# Substitutions in a minibinder against AmmeMemoRadiSam system protein B

The target is the archaeal AmmeMemoRadiSam system protein B, possibly a single domain of it.

Target sequence: MRVDEYAKKQDKIAIDEILKLDPKGLIDKVYHHNISMCGYGAVASMLVAAKKLGAKKAELLKYGTSYEVYPNTSCVGYGAIAVYK

Starting binder sequence: MKKAVKALKKLFSKPGFSLEEVDENGFAFVDDSRLSIPDVEKFFEKLEKEGLKKEEFEVIKSDGVIILVFKDAIVVFFHSRYSI

All structures and binding effects here are computed, not measured.

## L8A

Problem: What does L8A do in the binder's first helix?

Solution: Predicted affinity decreases. Leu8 rests against target Leu61, which alanine hardly reaches, so the lost hydrophobic contact probably matters. The starting design remains the parent sequence.

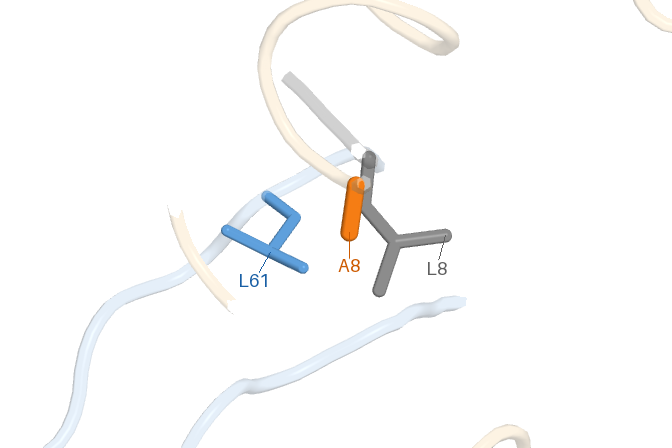
L8A beside target Leu61, with the old side chain gray, the new one orange and target residues blue. In every panel, a dashed line is a polar contact in that particular model; some don't hold up in repeat predictions, and the text doesn't count them.

## K9E+F12L+D63E+F77Y

Problem: How does K9E+F12L+D63E+F77Y compare with the parent sequence?

Solution: It is predicted to bind far worse and is dropped. Lys9's salt bridge with target Glu59 becomes a likely repulsion. Leu12 keeps target Leu61 but loses Lys62 and Ala80, and Tyr77 only grazes target Ala80. These losses may outweigh Glu63's new hydrogen bond to the backbone of target Ala42.

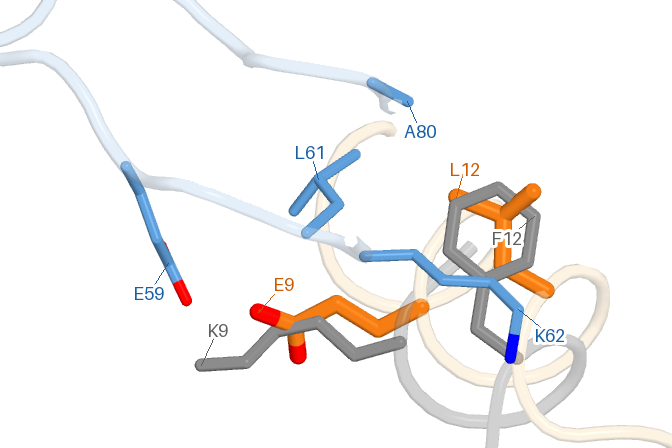
F12L and K9E with target Glu59, Leu61, Lys62 and Ala80.

## I67F+F77H+H79E+Y82N

Problem: What follows from the strand substitutions I67F+F77H+H79E+Y82N?

Solution: They are expected to reduce affinity and are discarded. Asn82 gains a hydrogen bond to target Ser36 but lacks tyrosine's bond to Asp11 and contact with Gln10. His77 loosens from target Ala80, and Glu79 keeps only its backbone bond at target Cys38. Phe67's wider contact, adding target Ala42 and Val43, apparently cannot compensate.

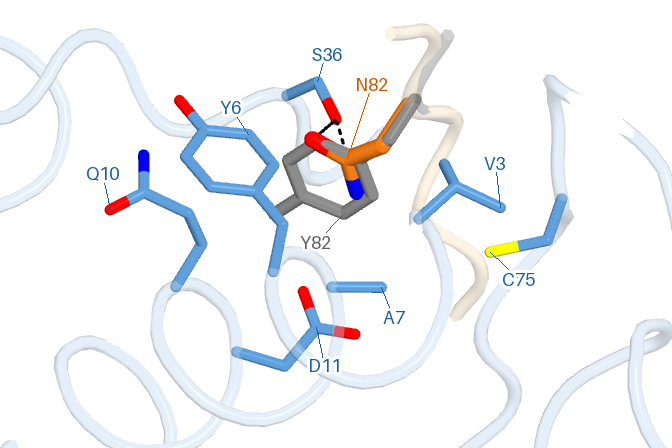
Y82N among target Tyr6, Ala7, Gln10, Asp11 and Ser36.

## E20Q+I67E+V75W+V76T

Problem: How does the mutant E20Q+I67E+V75W+V76T fare?

Solution: Predicted affinity decreases sharply, so the parent sequence stays. Glu67 and Thr76 keep their predecessors' contacts but bring polar groups against target Met46, plausibly a poor match for its hydrophobic side chain. Trp75 loses valine's fit against target Ala82, and Gln20 slips from target Tyr78.

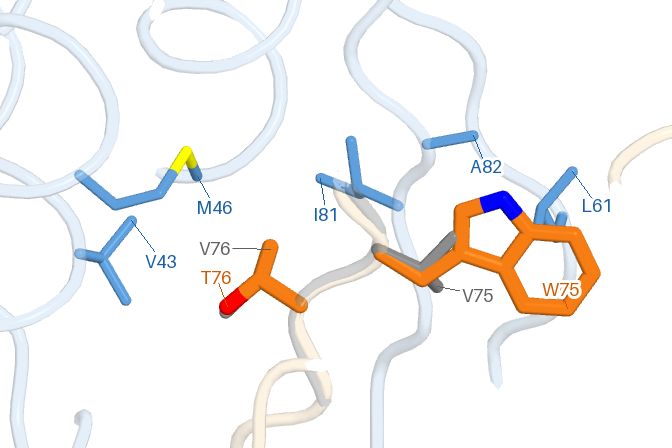
V76T and V75W with target Met46, Leu61, Ile81 and Ala82.

## L52I+V59A+S62E+I84V

Problem: What is the effect of L52I+V59A+S62E+I84V?

Solution: Predicted affinity is essentially unchanged, and the mutant is not kept. Binder positions 52 and 59 make no lasting target contact. Glu62 settles against target Ala42, while the terminal Val84 loses target Arg2 but keeps Val3 and the backbone bond to Thr73.

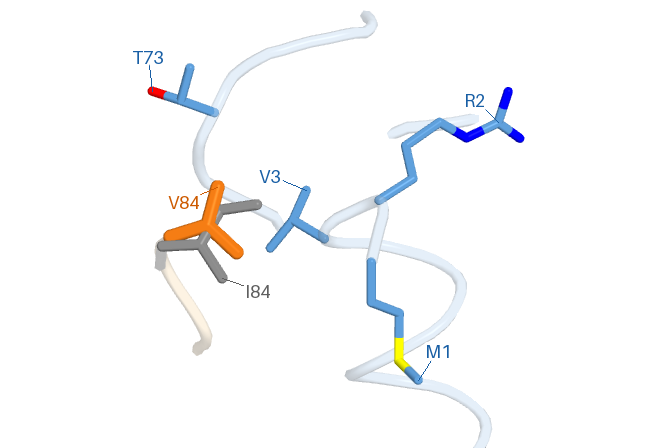
I84V near target Arg2, Val3 and Thr73.

## L19A+D63E+A73L+F77L

Problem: Does L19A+D63E+A73L+F77L bind better or worse in the model?

Solution: It is predicted to bind worse and is set aside. Loop residue Leu19 covers target Lys62, Tyr78 and Gly79, whereas alanine touches only Val69, a plausible cost. Glu63 again bonds to target Ala42, Leu73 reaches target Ala82 and Tyr84, and Leu77 retains target Ala80. Added contacts need not mean improvement.

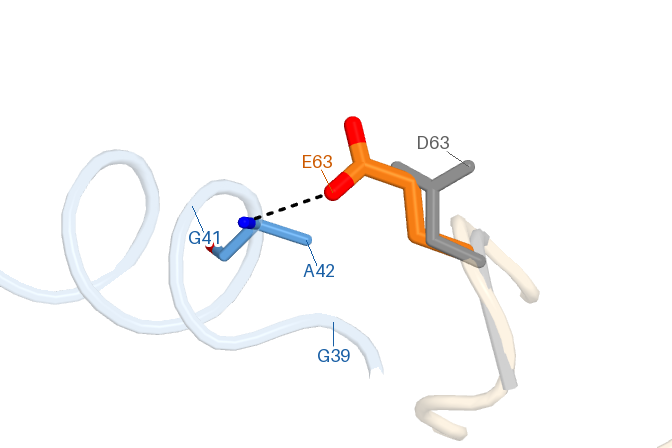
D63E beside target Gly39, Gly41 and Ala42.

## I84Q

Problem: What does I84Q do at the binder's C-terminus?

Solution: Predicted affinity stays about level, and the parent sequence stands. Glutamine loses target Arg2 but retains Val3 and the backbone bond to Thr73, which needs no particular side chain.

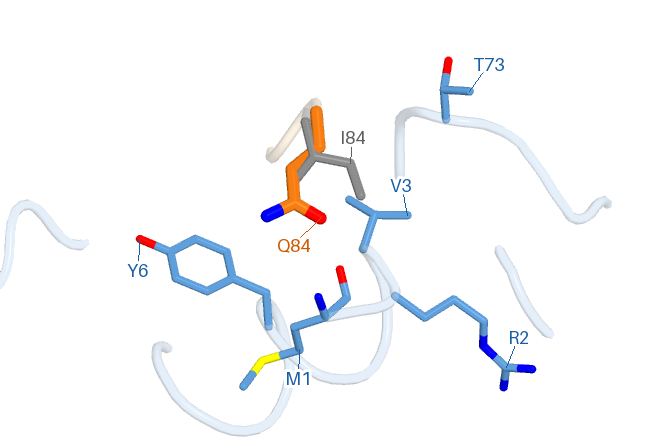
I84Q with target Arg2, Val3, Tyr6 and Thr73.

## D23F

Problem: What happens with D23F in a binder loop?

Solution: It is expected to enhance affinity, and this mutant becomes the parent sequence. Asp23 has no stable partner, but phenylalanine lies against target Tyr78, probably a favorable aromatic pairing. Binder Glu21 leaves that tyrosine, while binder Phe17 and Leu19 gain target Lys62 and Ala80, respectively.

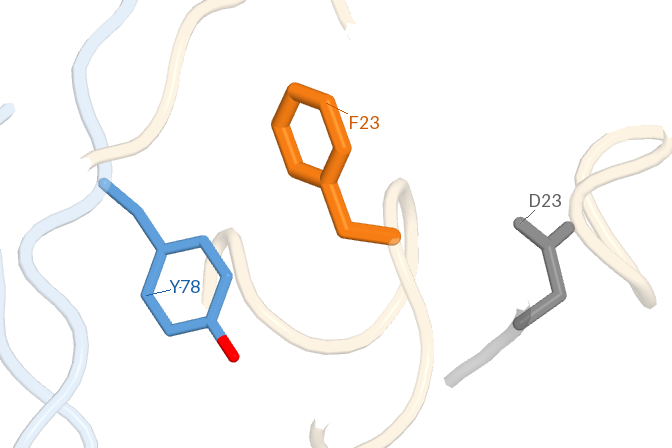
D23F beside target Tyr78, with the old binder superimposed on the new pose.

## A73I

Problem: How does A73I affect the binder's third strand?

Solution: Predicted affinity decreases greatly, so it is rejected. Both side chains touch target Tyr84, and binder Ile84 loses target Tyr6, which hardly explains so large a drop. Position 73 may have little room for bulk, consistent with the earlier mutant containing Leu73.

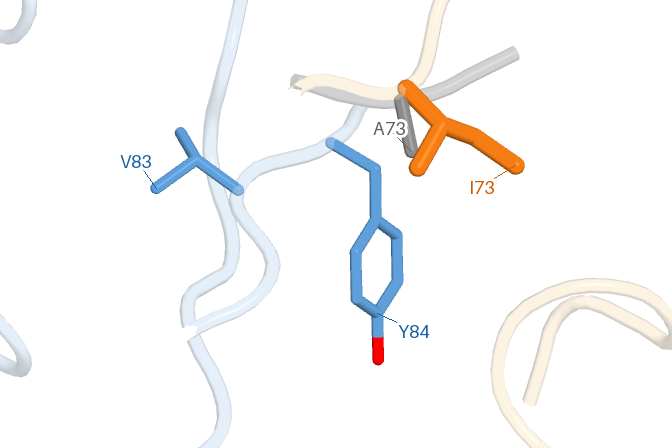
A73I next to target Val83 and Tyr84.

## I84Q again

Problem: What does I84Q do in the current parent sequence?

Solution: The mutant is predicted to bind about equally well and is not adopted. Glutamine gives up target Arg2 and Tyr6 but holds Val3 and Thr73, suggesting that isoleucine's extra contacts are dispensable.

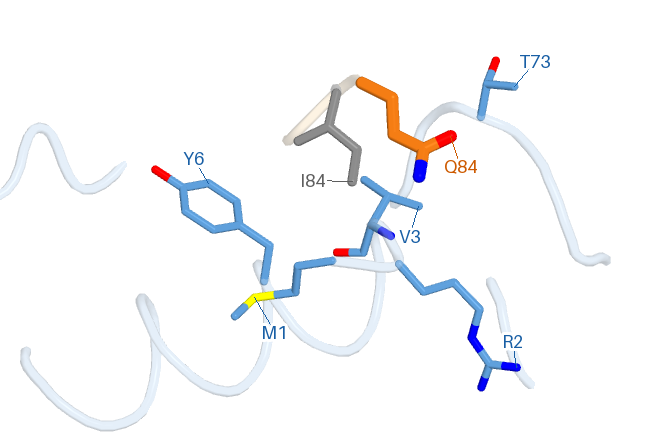
I84Q among target Arg2, Val3, Tyr6 and Thr73.

## F77L

Problem: What is the effect of F77L alone in the third strand?

Solution: Predicted affinity holds steady, and the parent sequence keeps Phe77. Leucine meets target Ala80 as phenylalanine does, so a hydrophobic side chain seems sufficient without a ring.

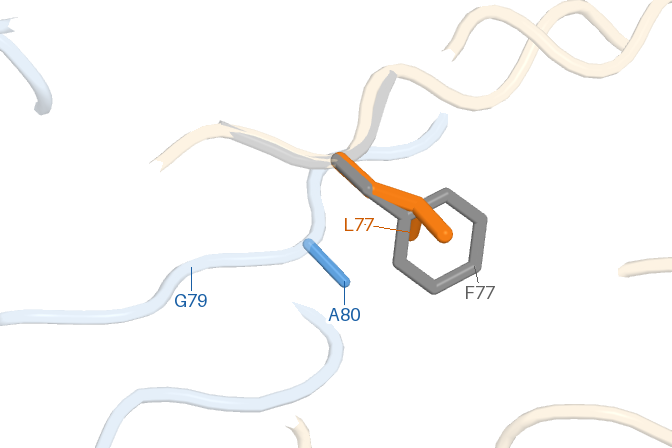
F77L over target Gly79 and Ala80.

## F23D+A73G+H79F+I84K

Problem: How does F23D+A73G+H79F+I84K compare?

Solution: This mutant is predicted to bind worse and is dropped. Restoring Asp23 removes the ring from target Tyr78, probably undoing the earlier gain. Gly73 also loosens from target Tyr84, Phe79 keeps only its backbone bond at target Cys38, and Lys84 loses target Arg2 and Tyr6.

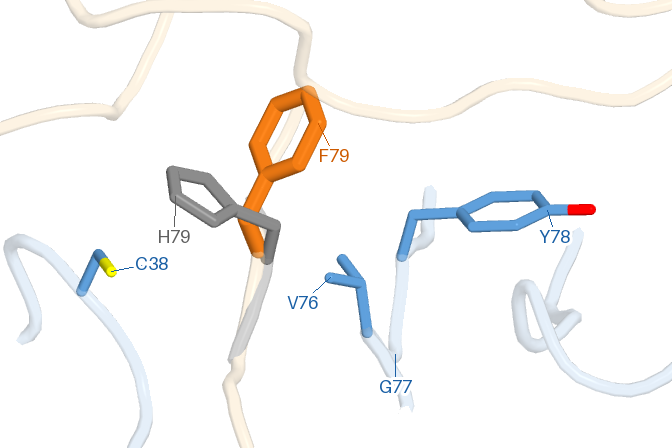
H79F with target Cys38, Val76, Gly77 and Tyr78.

## I37K+I66L+A73S+I84Q

Problem: What results from I37K+I66L+A73S+I84Q?

Solution: Predicted affinity increases, and all four substitutions enter the parent sequence. The contacts explain little: binder positions 37 and 66 have no consistent target partner, Ser73 retains target Tyr84, and binder Ile74 adds side-chain contact with target Val83. Gln84 again loses target Arg2 and Tyr6. Since I84Q alone is neutral, the gain probably involves the other substitutions, none of them isolated.

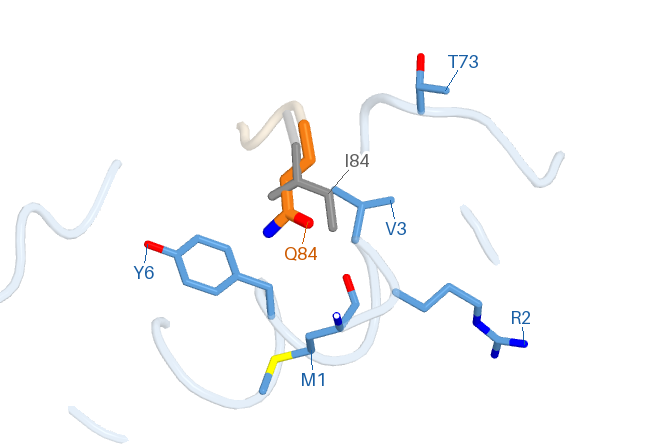
I84Q near target Arg2, Val3, Tyr6 and Thr73.

## F12P+E20K+F78W+Y82F

Problem: How does the mutant F12P+E20K+F78W+Y82F fare?

Solution: A large decrease in predicted affinity rules it out. Pro12 gives up phenylalanine's hold on target Leu61, Lys62 and Ala80 and may distort the helix. Lys20 leaves target Tyr78, and Trp78 trades target Ile81 for Asp11 and Tyr63. Phe82 lacks the hydroxyl that bonds to target Asp11. Any of these could contribute.

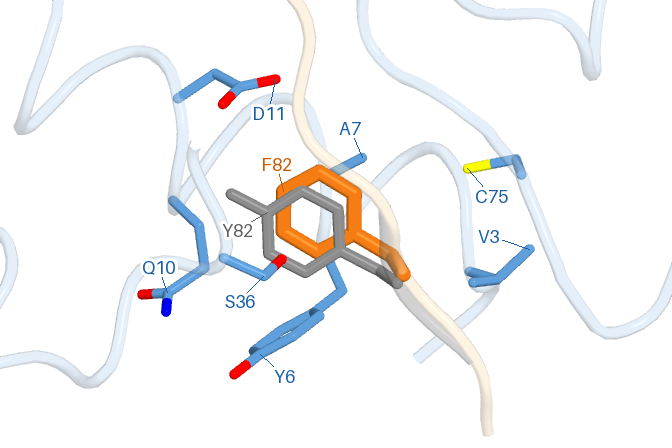
Y82F among target Tyr6, Ala7, Gln10, Asp11 and Cys75.

## L19A+A28S+S62I+R81K

Problem: What does L19A+A28S+S62I+R81K do?

Solution: It is expected to reduce affinity greatly and is not kept. Ala19 shifts toward target Tyr63 and Gly64, abandoning Tyr78, Gly79 and Ala80, the likeliest cost. Ser28 stays off the interface, Ile62 meets target Ala42, and Lys81 preserves the bonds to target Ser36 while trading Val76 for Cys38.

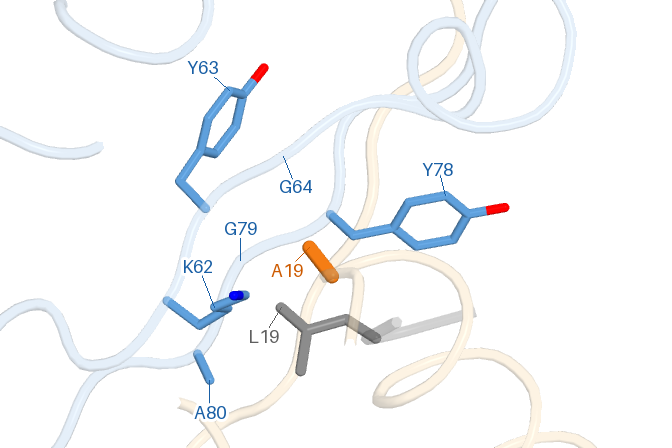
L19A with target Lys62, Tyr63, Gly64, Tyr78, Gly79 and Ala80.

## L19Y+D72V+F77Q+Q84N

Problem: What is predicted for L19Y+D72V+F77Q+Q84N?

Solution: The mutant is predicted to bind far worse and is discarded. Its placement on the target is too uncertain to assign contacts. Leu19 and Phe77 both meet target Ala80 in the parent sequence, so a bulkier residue at 19 and a polar one at 77 might disrupt that patch.

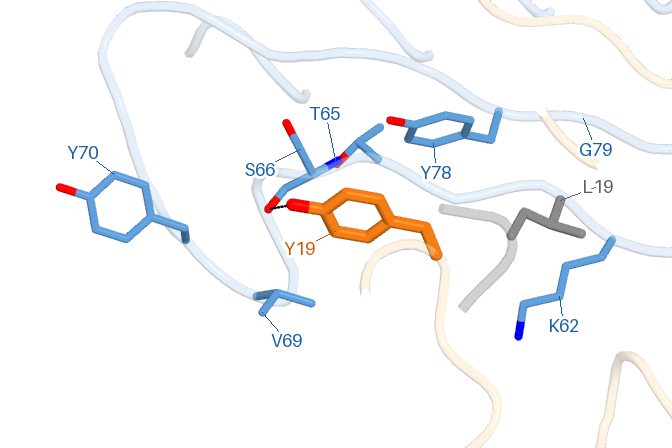
L19Y with target Lys62, Val69, Tyr78 and Gly79.

## What this target wants from a binder

The best design carries D23F+I37K+I66L+A73S+I84Q. It is predicted to bind far better than the start, with a confidently modelled interface.

Final binder sequence: MKKAVKALKKLFSKPGFSLEEVFENGFAFVDDSRLSKPDVEKFFEKLEKEGLKKEEFEVIKSDGVLILVFKDSIVVFFHSRYSQ

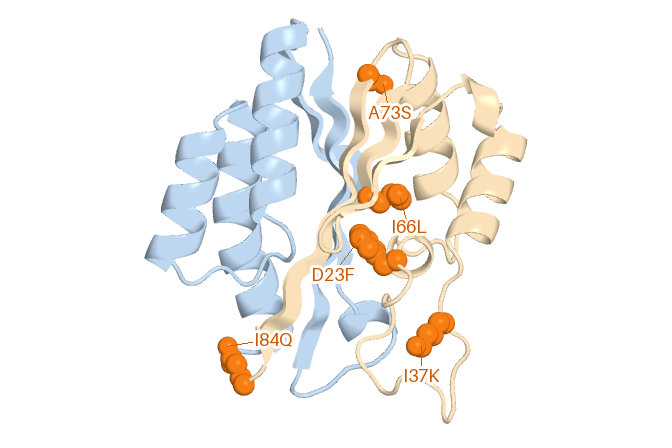
The final complex, with the target pale blue, the binder pale orange and side chains differing from the start as orange spheres.

The predictions favor a binder strand, residues 74 to 82, whose backbone pairs with the target between Cys75 and Val83 and at Ser36 and Cys38. Hydrophobic binder residues Ile67, Ile74 and Val76 cover target Met46, Phe78 meets target Ile15, Met37 and Ile81, and Ser80 and Tyr82 hydrogen-bond to target Asp11.

In the binder's helix, they favor Leu8 and Phe12 against target Leu61 and a positive Lys9 opposite target Glu59. In the loop, they favor Leu19 and an aromatic residue at 23 against target Tyr78. Binder position 73 does best with alanine or serine, position 77 accepts phenylalanine or leucine, and position 84 tolerates isoleucine, valine or glutamine.

The predictions disfavor shrinking binder Leu8 or placing isoleucine at 73. Less certainly, because the evidence comes from combined substitutions, they argue against an acid at 9, polar groups at 67, 76 or 77, and replacing Phe12, Leu19 or Tyr82.